The target was BioD from Planctomycetota, the ATP-dependent dethiobiotin synthetase that carries out the penultimate step in making biotin.

The binding site lay mostly along a helix and loop at the target's C-terminal end, with neighbouring strands and a helix near the N-terminus completing the surface. All structures and binding effects described here came from computation, and none was measured.

The target sequence: MEVYFVTGTGTDVGKTYCASRYVEMRRRTGLRVGVYKPVASGCIPGDDGDWVAEDAVELWRAAGCPLTLEAVCPQKFAASLAPPQAALAEGREVDEMELLRGVDAWTGPSSNSAAENDARFDVLVVEGAGGLFSPLSASQLNVDFARTLRERLPPLKVVLIAPNRLGVIHDCIAAVRAAQAAGVGIDLIVLNRIASVAESKDHSISTNAQQIEHWTGCPVVEQWS

The starting design, a 63-residue helical minibinder and the initial lead: MEISEEDRKLIEKYKEFAEKLDASQAEEVRKAFKELFRYLAFKGAFDAGQELWKEYLEWRKRN

Predicted complex (target, then binder):
Amino acid sequence: MEVYFVTGTGTDVGKTYCASRYVEMRRRTGLRVGVYKPVASGCIPGDDGDWVAEDAVELWRAAGCPLTLEAVCPQKFAASLAPPQAALAEGREVDEMELLRGVDAWTGPSSNSAAENDARFDVLVVEGAGGLFSPLSASQLNVDFARTLRERLPPLKVVLIAPNRLGVIHDCIAAVRAAQAAGVGIDLIVLNRIASVAESKDHSISTNAQQIEHWTGCPVVEQWS
Amino acid sequence: MEISEEDRKLIEKYKEFAEKLDASQAEEVRKAFKELFRYLAFKGAFDAGQELWKEYLEWRKRN
């Protein structure tokens, strides 16, 4: 099984968009693709009063609606704050054991242990909440969860989504160096195109990828599909 | 984790291509290596992609 942890240089950098495109592309090749959003904040009310995580719905649909939407995103909070702060605003907390346990729905064998590594899914895409150094729970940043996942599910690849705009070189260098110091290497940077930043007005767009490659040594792609 | 024989042959082919070029053609080399990296990463051969990218960085240091 291939496992990807999708994170970003910050909030609203296009993590869900890039991950959903990759999930769709891999699924179109005939692979069974799982998706997992451990926790979401900024959720909207659903028809029956339950919270709906829009990122989880987008990932789930891109994967062809595997299992249940609850399996995709077990923990949801309303406030547009980092998950531990959003939980606190509701008198709740992020369940740290459930962050990891929710992964088991996607990684288990399909039938029995005698089968030749017949996993339920060929690819698992796990999407973080906020950026790589954003809080995920009371005791963990996204990077801490990624490290724990890599120990449980080797080999895990860390994919950093960054917006292709002026200032992105700094953000990527900082993220790569901080990730290295935290014991979690970044395996790929996806430089996401931002439609609202007109390409004719931001002269950095054509050179950002080369500069990030130069200063970080990381491979940089403008499309993850 | 294990790089297939087919993927190793592709990596070697691109290394040989790059060795015939110099710093004046750095953008051509970079583009070629990125295209193969995307192909390898797309099909899930990420370890092959990482080895390829390491070879590009070594070439860039020399050029």
């Amino acid at each position: 099984m291939e496992v990807y942890f999708v994170t970003g240089t910050g909030t609203d950098v296009g993590k869900t968009y890039c991950a959903s495109r990759y999930v769709e592309m891999r699924r179109r090749t005939g692979l069974r693709v799982g998706v997992y959003k451990p926790v979401a904040s900024g959720c909207i009310p659903g028809d029956d009063g339950d919270w709906v995580a829009e990122d989880a719905v987008e990932l789930w649909r891109a994967a062809g609606c595997p299992l249940t939407l609850e399996a995709v995103c077990p923990q949801k909070f309303a406030a547009s704050l980092a998950p531990p702060q959003a939980a606190l605003a509701e008198g709740r907390e992020v369940d740290e054991m459930e962050l990891l346990r929710g992964v088991d729905a996607w990684t288990g064998p399909s039938s029995n242990s005698a089968a030749e590594n017949d996993a339920r899914f060929d690819v698992l895409v796990v999407e973080g909440a906020g950026g790589l150094f954003s809080p995920l729970s009371a005791s963990q940043l996204n990077v801490d969860f990624a490290r724990t996942l890599r120990e449980r599910l080797p080999p895990l690849k860390v994919v950093l989504i960054a917006p292709n705009r002026l200032g992105v070189i700094h953000d990527c260098i900082a993220a790569v160096r901080a990730a290295q110091a935290a014991g979690v290497g970044i395996d790929l940077i996806v430089l996401n195109r931002i439609a609202s930043v007109a390409e004719s007005k931001d002269h950095s767009i054509s050179t950002n990828a080369q500069q990030i490659e130069h200063w970080t040594g990381c491979p940089v792609v403008e499309q993850w599909s | 984790m294990e790089i297939s024989e087919e993927d190793r042959k592709l990596i070697e082919k691109y290394k040989e291509f790059a060795e015939k070029l110099d710093a004046s053609q750095a953008e051509e080399v970079r583009k070629a290596f990125k295209e193969l990296f995307r192909y390898l990463a797309f099909k899930g051969a990420f370890d092959a992609g990482q080895e390829l990218w390491k070879e590009y960085l070594e070439w860039r240091k020399r050029n």

## Mutant 1: Arginine at 43

Arginine in place of Lys43, when introduced into the starting design, shifted predicted binding sharply for the worse. Lys43, on the binder's second helix, had only grazed the target's Glu2 and Arg26, yet the mutant could not be placed reliably on the target. Such light contacts did not explain the cost of a swap that kept the charge. The starting design remained the current lead.

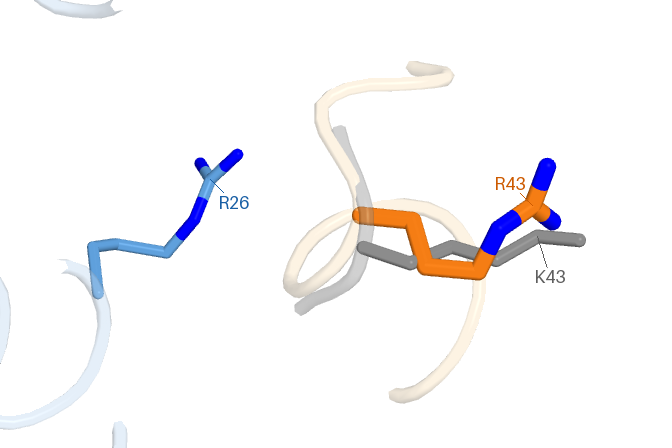
Arginine in place of Lys43 near target Arg26, with the old side chain in gray, the new one in orange and the target in blue. Here and below, any dashes link polar atoms that lie close in one sampled model; some don't hold up in repeat predictions, and the text doesn't count them.

## Mutant 2: Methionine at 38

Modelling suggested that methionine in place of Arg38 greatly enhanced recognition of the target. Both side chains reached from the second helix to rest against the target's Val221, but uncharged, greasy methionine probably suited that nonpolar partner better. The binder's Phe42, previously against target Met25 alone, now also met Val221, Gln223, Trp224 and Ser225. This mutant became the current lead.

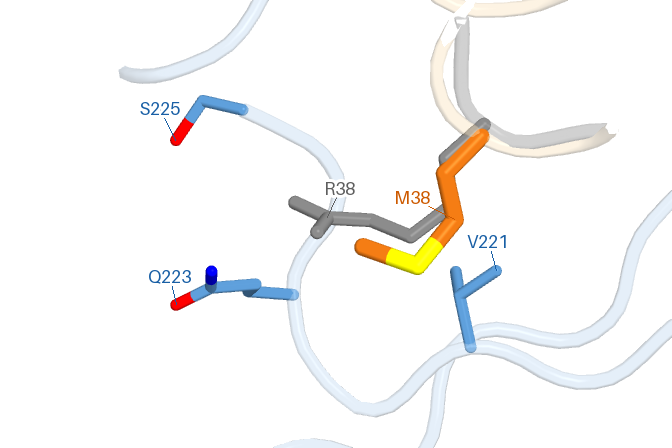
Methionine in place of Arg38, beside target Val221, Gln223 and Ser225.

## Mutant 3: Glutamate at 30, asparagine at 42

With glutamate in place of Arg30 and asparagine in place of Phe42, predicted binding was much worse. Arg30 had lain against the target's Gln210 and formed a salt bridge with Glu213, while Phe42 had covered the target's Met25 and C-terminal tail. No convincing complex emerged. Charge repulsion at Glu213 and the missing aromatic ring could both have contributed, and neither substitution was kept.

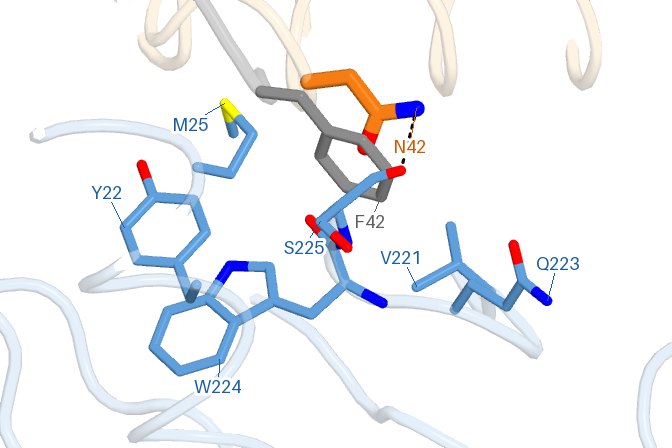
Asparagine in place of Phe42, among target residues including Met25, Val221 and Trp224.

## Mutant 4: Serine at 41, phenylalanine at 53

For serine in place of Ala41 and phenylalanine in place of Trp53, the verdict was a predicted affinity far below the current lead's. Ala41 had only brushed the target's Tyr4 and Tyr22. Trp53, on the third helix, had nestled against target Glu213, Cys218 and Pro219 and hydrogen-bonded to the backbone of Gly217. Phenylalanine lacks the ring NH for that bond, which may explain why the binding mode became uncertain, though serine could have shared the blame. The lead stood.

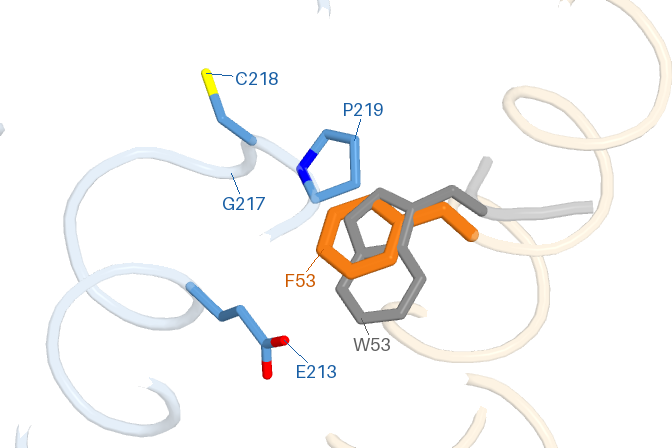
Phenylalanine in place of Trp53, with target Glu213, Gly217, Cys218 and Pro219.

## Mutant 5: Arginine at 34, tryptophan at 38

Arginine in place of Lys34, together with tryptophan in place of Met38, appeared to leave computed affinity much lower. Lys34 had paired with the target's Glu213 and hydrogen-bonded to the backbone of Val220, next to where the binder's Met38 met target Val221. The mutant had no dependable bound arrangement, perhaps because the larger side chains crowded this stretch, and it was set aside.

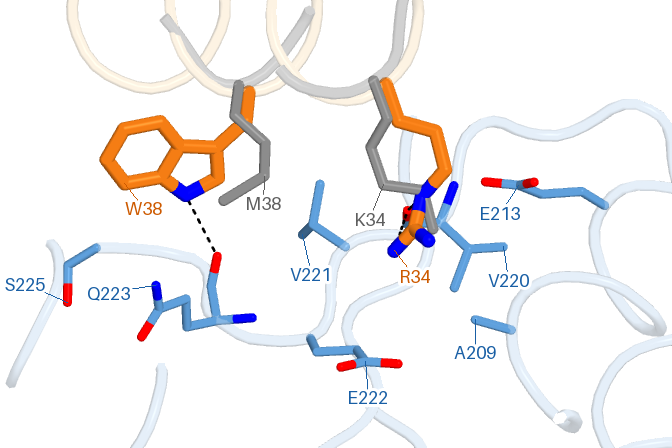
Arginine in place of Lys34 and tryptophan in place of Met38, near target residues including Glu213, Val220 and Val221.

## Mutant 6: Valine at 42

Predicted binding with valine in place of Phe42 worsened. Valine still touched the target's Met25 but gave up Val221, Gln223, Trp224 and Ser225. Being hydrophobic was apparently not enough without the ring's reach, and the lead kept Phe42.

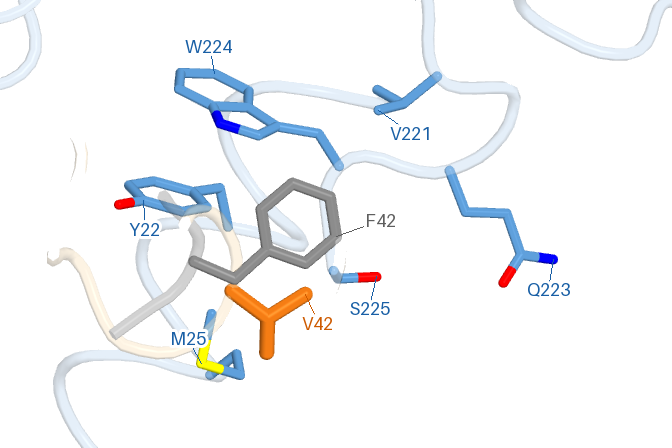
Valine in place of Phe42, with target Met25 and tail residues including Val221 and Trp224.

## Mutant 7: Isoleucine at 42

Isoleucine in place of Phe42, when put into the current lead, shifted modelled binding unfavorably. Although a carbon larger than valine, it too held only the target's Met25 and let go of the tail. The binder's Lys34 gained packing against target Glu213, which did not make up the difference. A flat ring seemed to fit better than a branched chain, and the lead was unchanged.

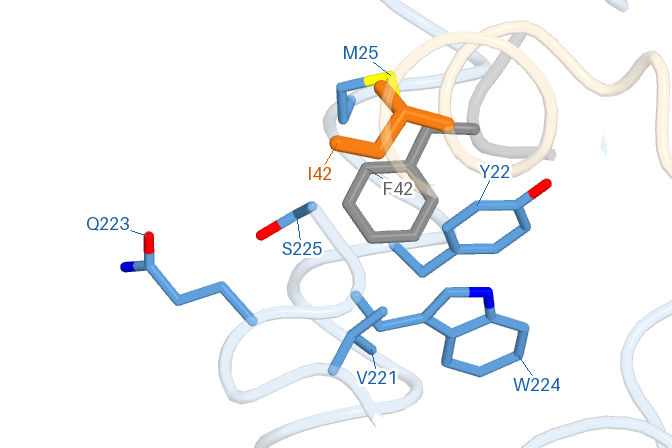
Isoleucine in place of Phe42, near target residues including Tyr22, Met25 and Trp224.

## Mutant 8: Arginine at 43, lysine at 50

The calculations suggested that arginine in place of Lys43 and lysine in place of Gln50 severely hindered recognition. Lys43 had skimmed the target's Arg26, whereas Gln50, on the third helix, had hydrogen-bonded to target Lys157 and Asp187. An amide can both donate and accept hydrogen bonds, while lysine only donates and might have repelled Lys157. The two effects could not be separated, and the mutant, lacking a credible bound structure, was dropped.

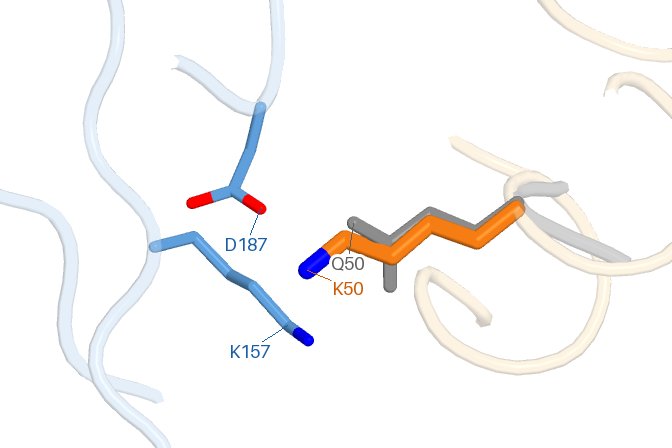
Lysine in place of Gln50, laid onto the earlier design's pose beside target Lys157 and Asp187.

## Mutant 9: Arginine at 43, alongside Met38

With arginine in place of Lys43 as the only substitution, predicted binding was better. Like lysine, arginine made just glancing contact with the target's Arg26, so the contacts offered no explanation. The same swap had fared very badly in the starting design, which differed only in having Arg38, so its effect apparently depended on its surroundings. The current lead now carried Met38 and Arg43.

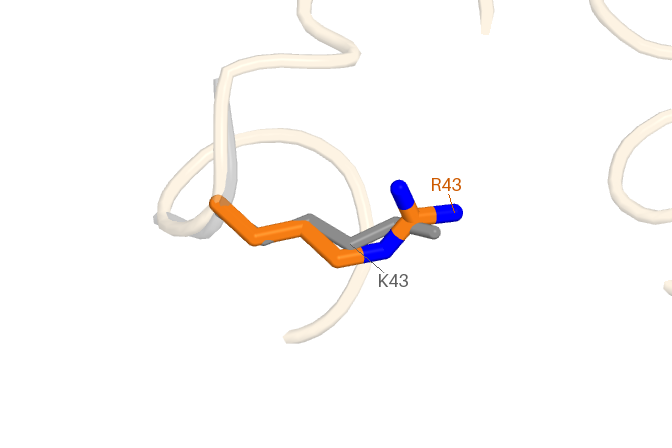
Arginine in place of Lys43, with no target residue close enough to be drawn.

## Mutant 10: Lysine at 42, phenylalanine at 44

The result for lysine in place of Phe42 and phenylalanine in place of Gly44 was greatly diminished predicted affinity. In the current lead, Phe42 lay against target Val221, Gln223, Trp224 and Ser225, while Gly44, in the loop after the second helix, lightly touched target Glu2, Tyr4 and Arg26. The mutant found no clear seat on the target and was not kept. Lysine may have packed poorly, or the loop may have needed glycine's small size and flexibility.

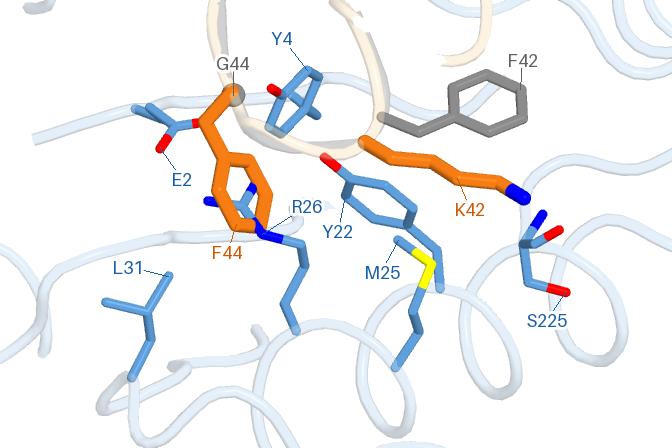
Lysine in place of Phe42 and phenylalanine in place of Gly44, overlaid on the earlier design's pose near target residues including Tyr4, Met25 and Arg26.

## Mutant 11: Asparagine at 42

Asparagine in place of Phe42, on its own, seemed to leave computed affinity lower. The position traded the target's tail for contact with Met25 and a backbone hydrogen bond to Arg26. Elsewhere, the binder's Met38 picked up target Trp224, and its Phe37 lost target Val221. The new contacts apparently could not replace the ring's broad packing, and the lead stayed as it was.

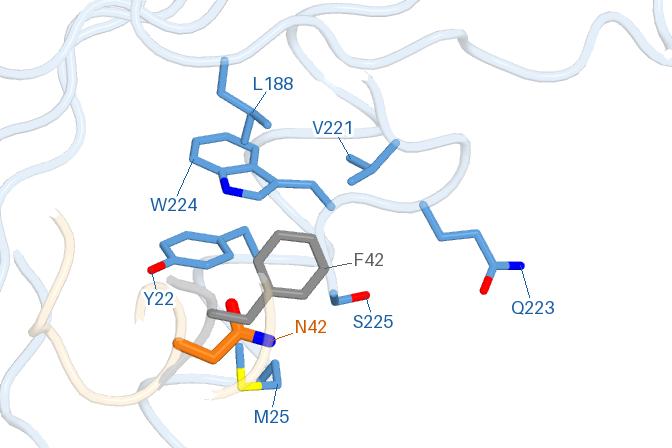
Asparagine in place of Phe42, with target residues including Met25, Leu188, Val221 and Trp224.

## Mutant 12: Leucine at 34, isoleucine at 47

Modelled binding with leucine in place of Lys34 and isoleucine in place of Asp47 worsened drastically. Lys34 had formed a salt bridge with target Glu213, and Asp47, on the third helix, had done so with target Lys157. Nonpolar side chains could supply neither these pairings nor the hydrogen bond to target Val220, a plausible reason that no trustworthy complex appeared. Neither was carried forward.

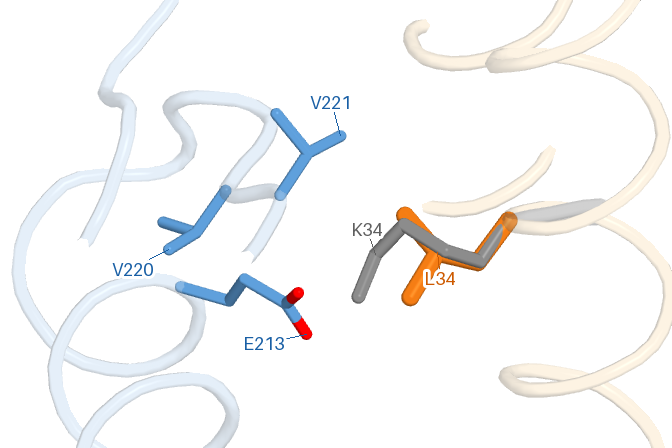
Leucine in place of Lys34, laid onto the earlier design's pose with target Glu213, Val220 and Val221.

## Mutant 13: Tyrosine at 43 and 53

Tyrosines in place of Arg43 and Trp53, when added to the current lead, moved predicted binding steeply downward. Arg43 had scarcely met the target's Arg26, while Trp53 had covered target Glu213, Cys218 and Pro219 and bonded to Gly217. Tyrosine can donate a hydrogen bond, but from a smaller ring with different geometry. Either substitution may have left the binder's placement unresolved, and both were discarded.

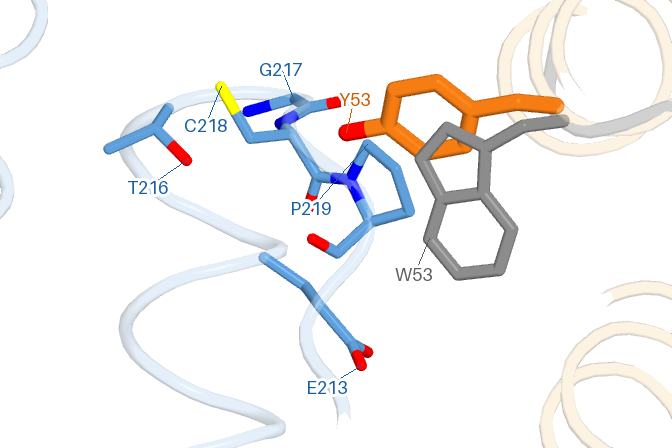
Tyrosine in place of Trp53, overlaid on the earlier design's pose near target residues including Glu213, Gly217 and Pro219.

## Mutant 14: Glutamate at 37, glutamine at 43

Modelling indicated that glutamate in place of Phe37 and glutamine in place of Arg43 strongly hindered recognition. Phe37, on the second helix, had sat on the target's hydrophobic Leu188, Pro219 and Val221, whereas Arg43 had only brushed target Arg26. Burying a charge in that patch was probably costly, although glutamine's part was not isolated. No well-defined complex formed, and the lead remained.

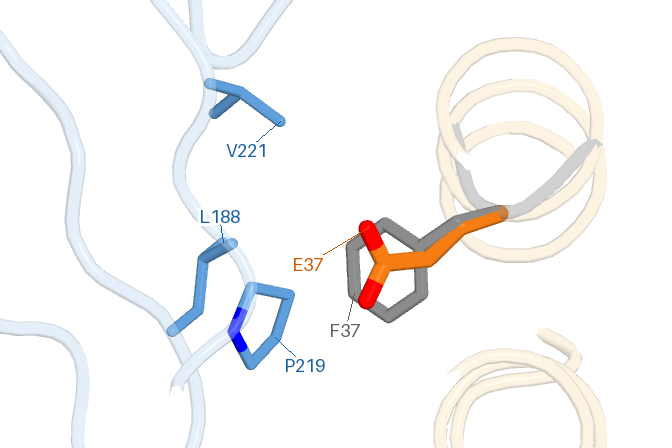
Glutamate in place of Phe37, laid onto the earlier design's pose against target Leu188, Pro219 and Val221.

## Mutant 15: Asparagine at 7, lysine at 58

With asparagine in place of Asp7 and lysine in place of Glu58, predicted binding was better. These positions, on the first and third helices, had no lasting contact with the target before or after. The binder's Met1 lost contact with target Pro155, and its Phe42 with target Gln223, which did not explain the gain. Both substitutions made the binder more positive, so an indirect electrostatic effect was possible. The pair was kept.

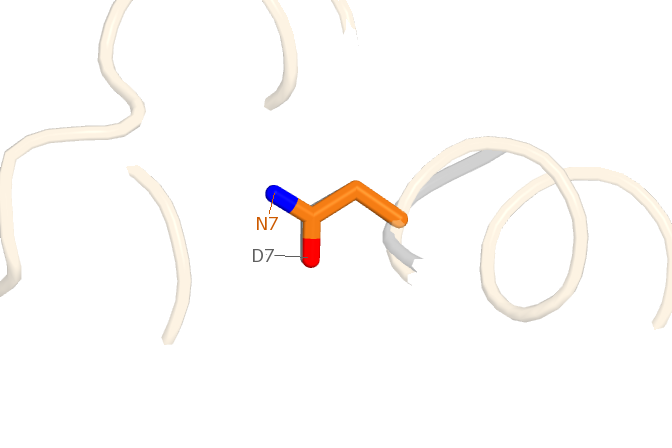
Asparagine in place of Asp7, with no target residue near enough to be shown.

## What this target wanted

The best design overall was mutant 15, carrying Asn7, Met38, Arg43 and Lys58. It was predicted to bind far better than the starting design, through a confidently modelled interface.

Its sequence: MEISEENRKLIEKYKEFAEKLDASQAEEVRKAFKELFMYLAFRGAFDAGQELWKEYLKWRKRN

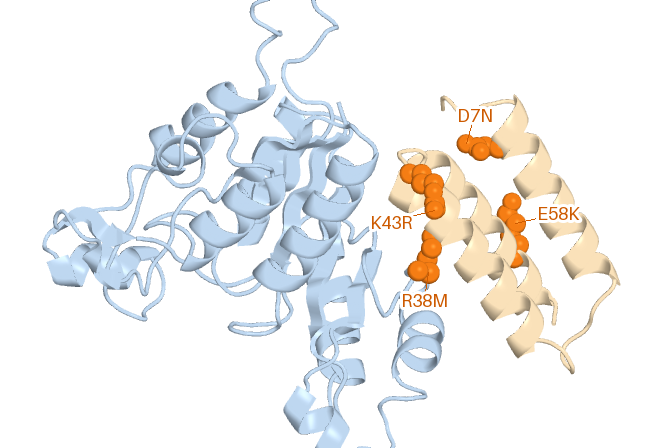
The whole final complex, with the target in pale blue, the binder in pale orange and the side chains that differ from the start as orange spheres.

The predictions favored hydrophobic packing from the binder's second and third helices. Phe37 lay on target Leu188 and Pro219, methionine at 38 suited target Val221 better than arginine, and Phe42 reached the target's tail, outdoing valine, isoleucine and asparagine. Trp53 combined a broad ring with a hydrogen bond to target Gly217. Phe46, against target Tyr4, Lys157, Asp187 and Leu188, and Leu57, against target Gly217, were never varied.

Around this packing, the favored designs kept matched polar partners: positive Arg30 and Lys34 for target Glu213, negative Asp47 for target Lys157, and the amide of Gln50 for target Lys157 and Asp187. At the edge, arginine at 43 helped only with Met38 present.

The predictions argued against giving up the ring at 42. They also disfavored mutants that disturbed the polar pairings, charged position 37, enlarged 38 or 44, or replaced Trp53, though each of those warnings rested on paired substitutions.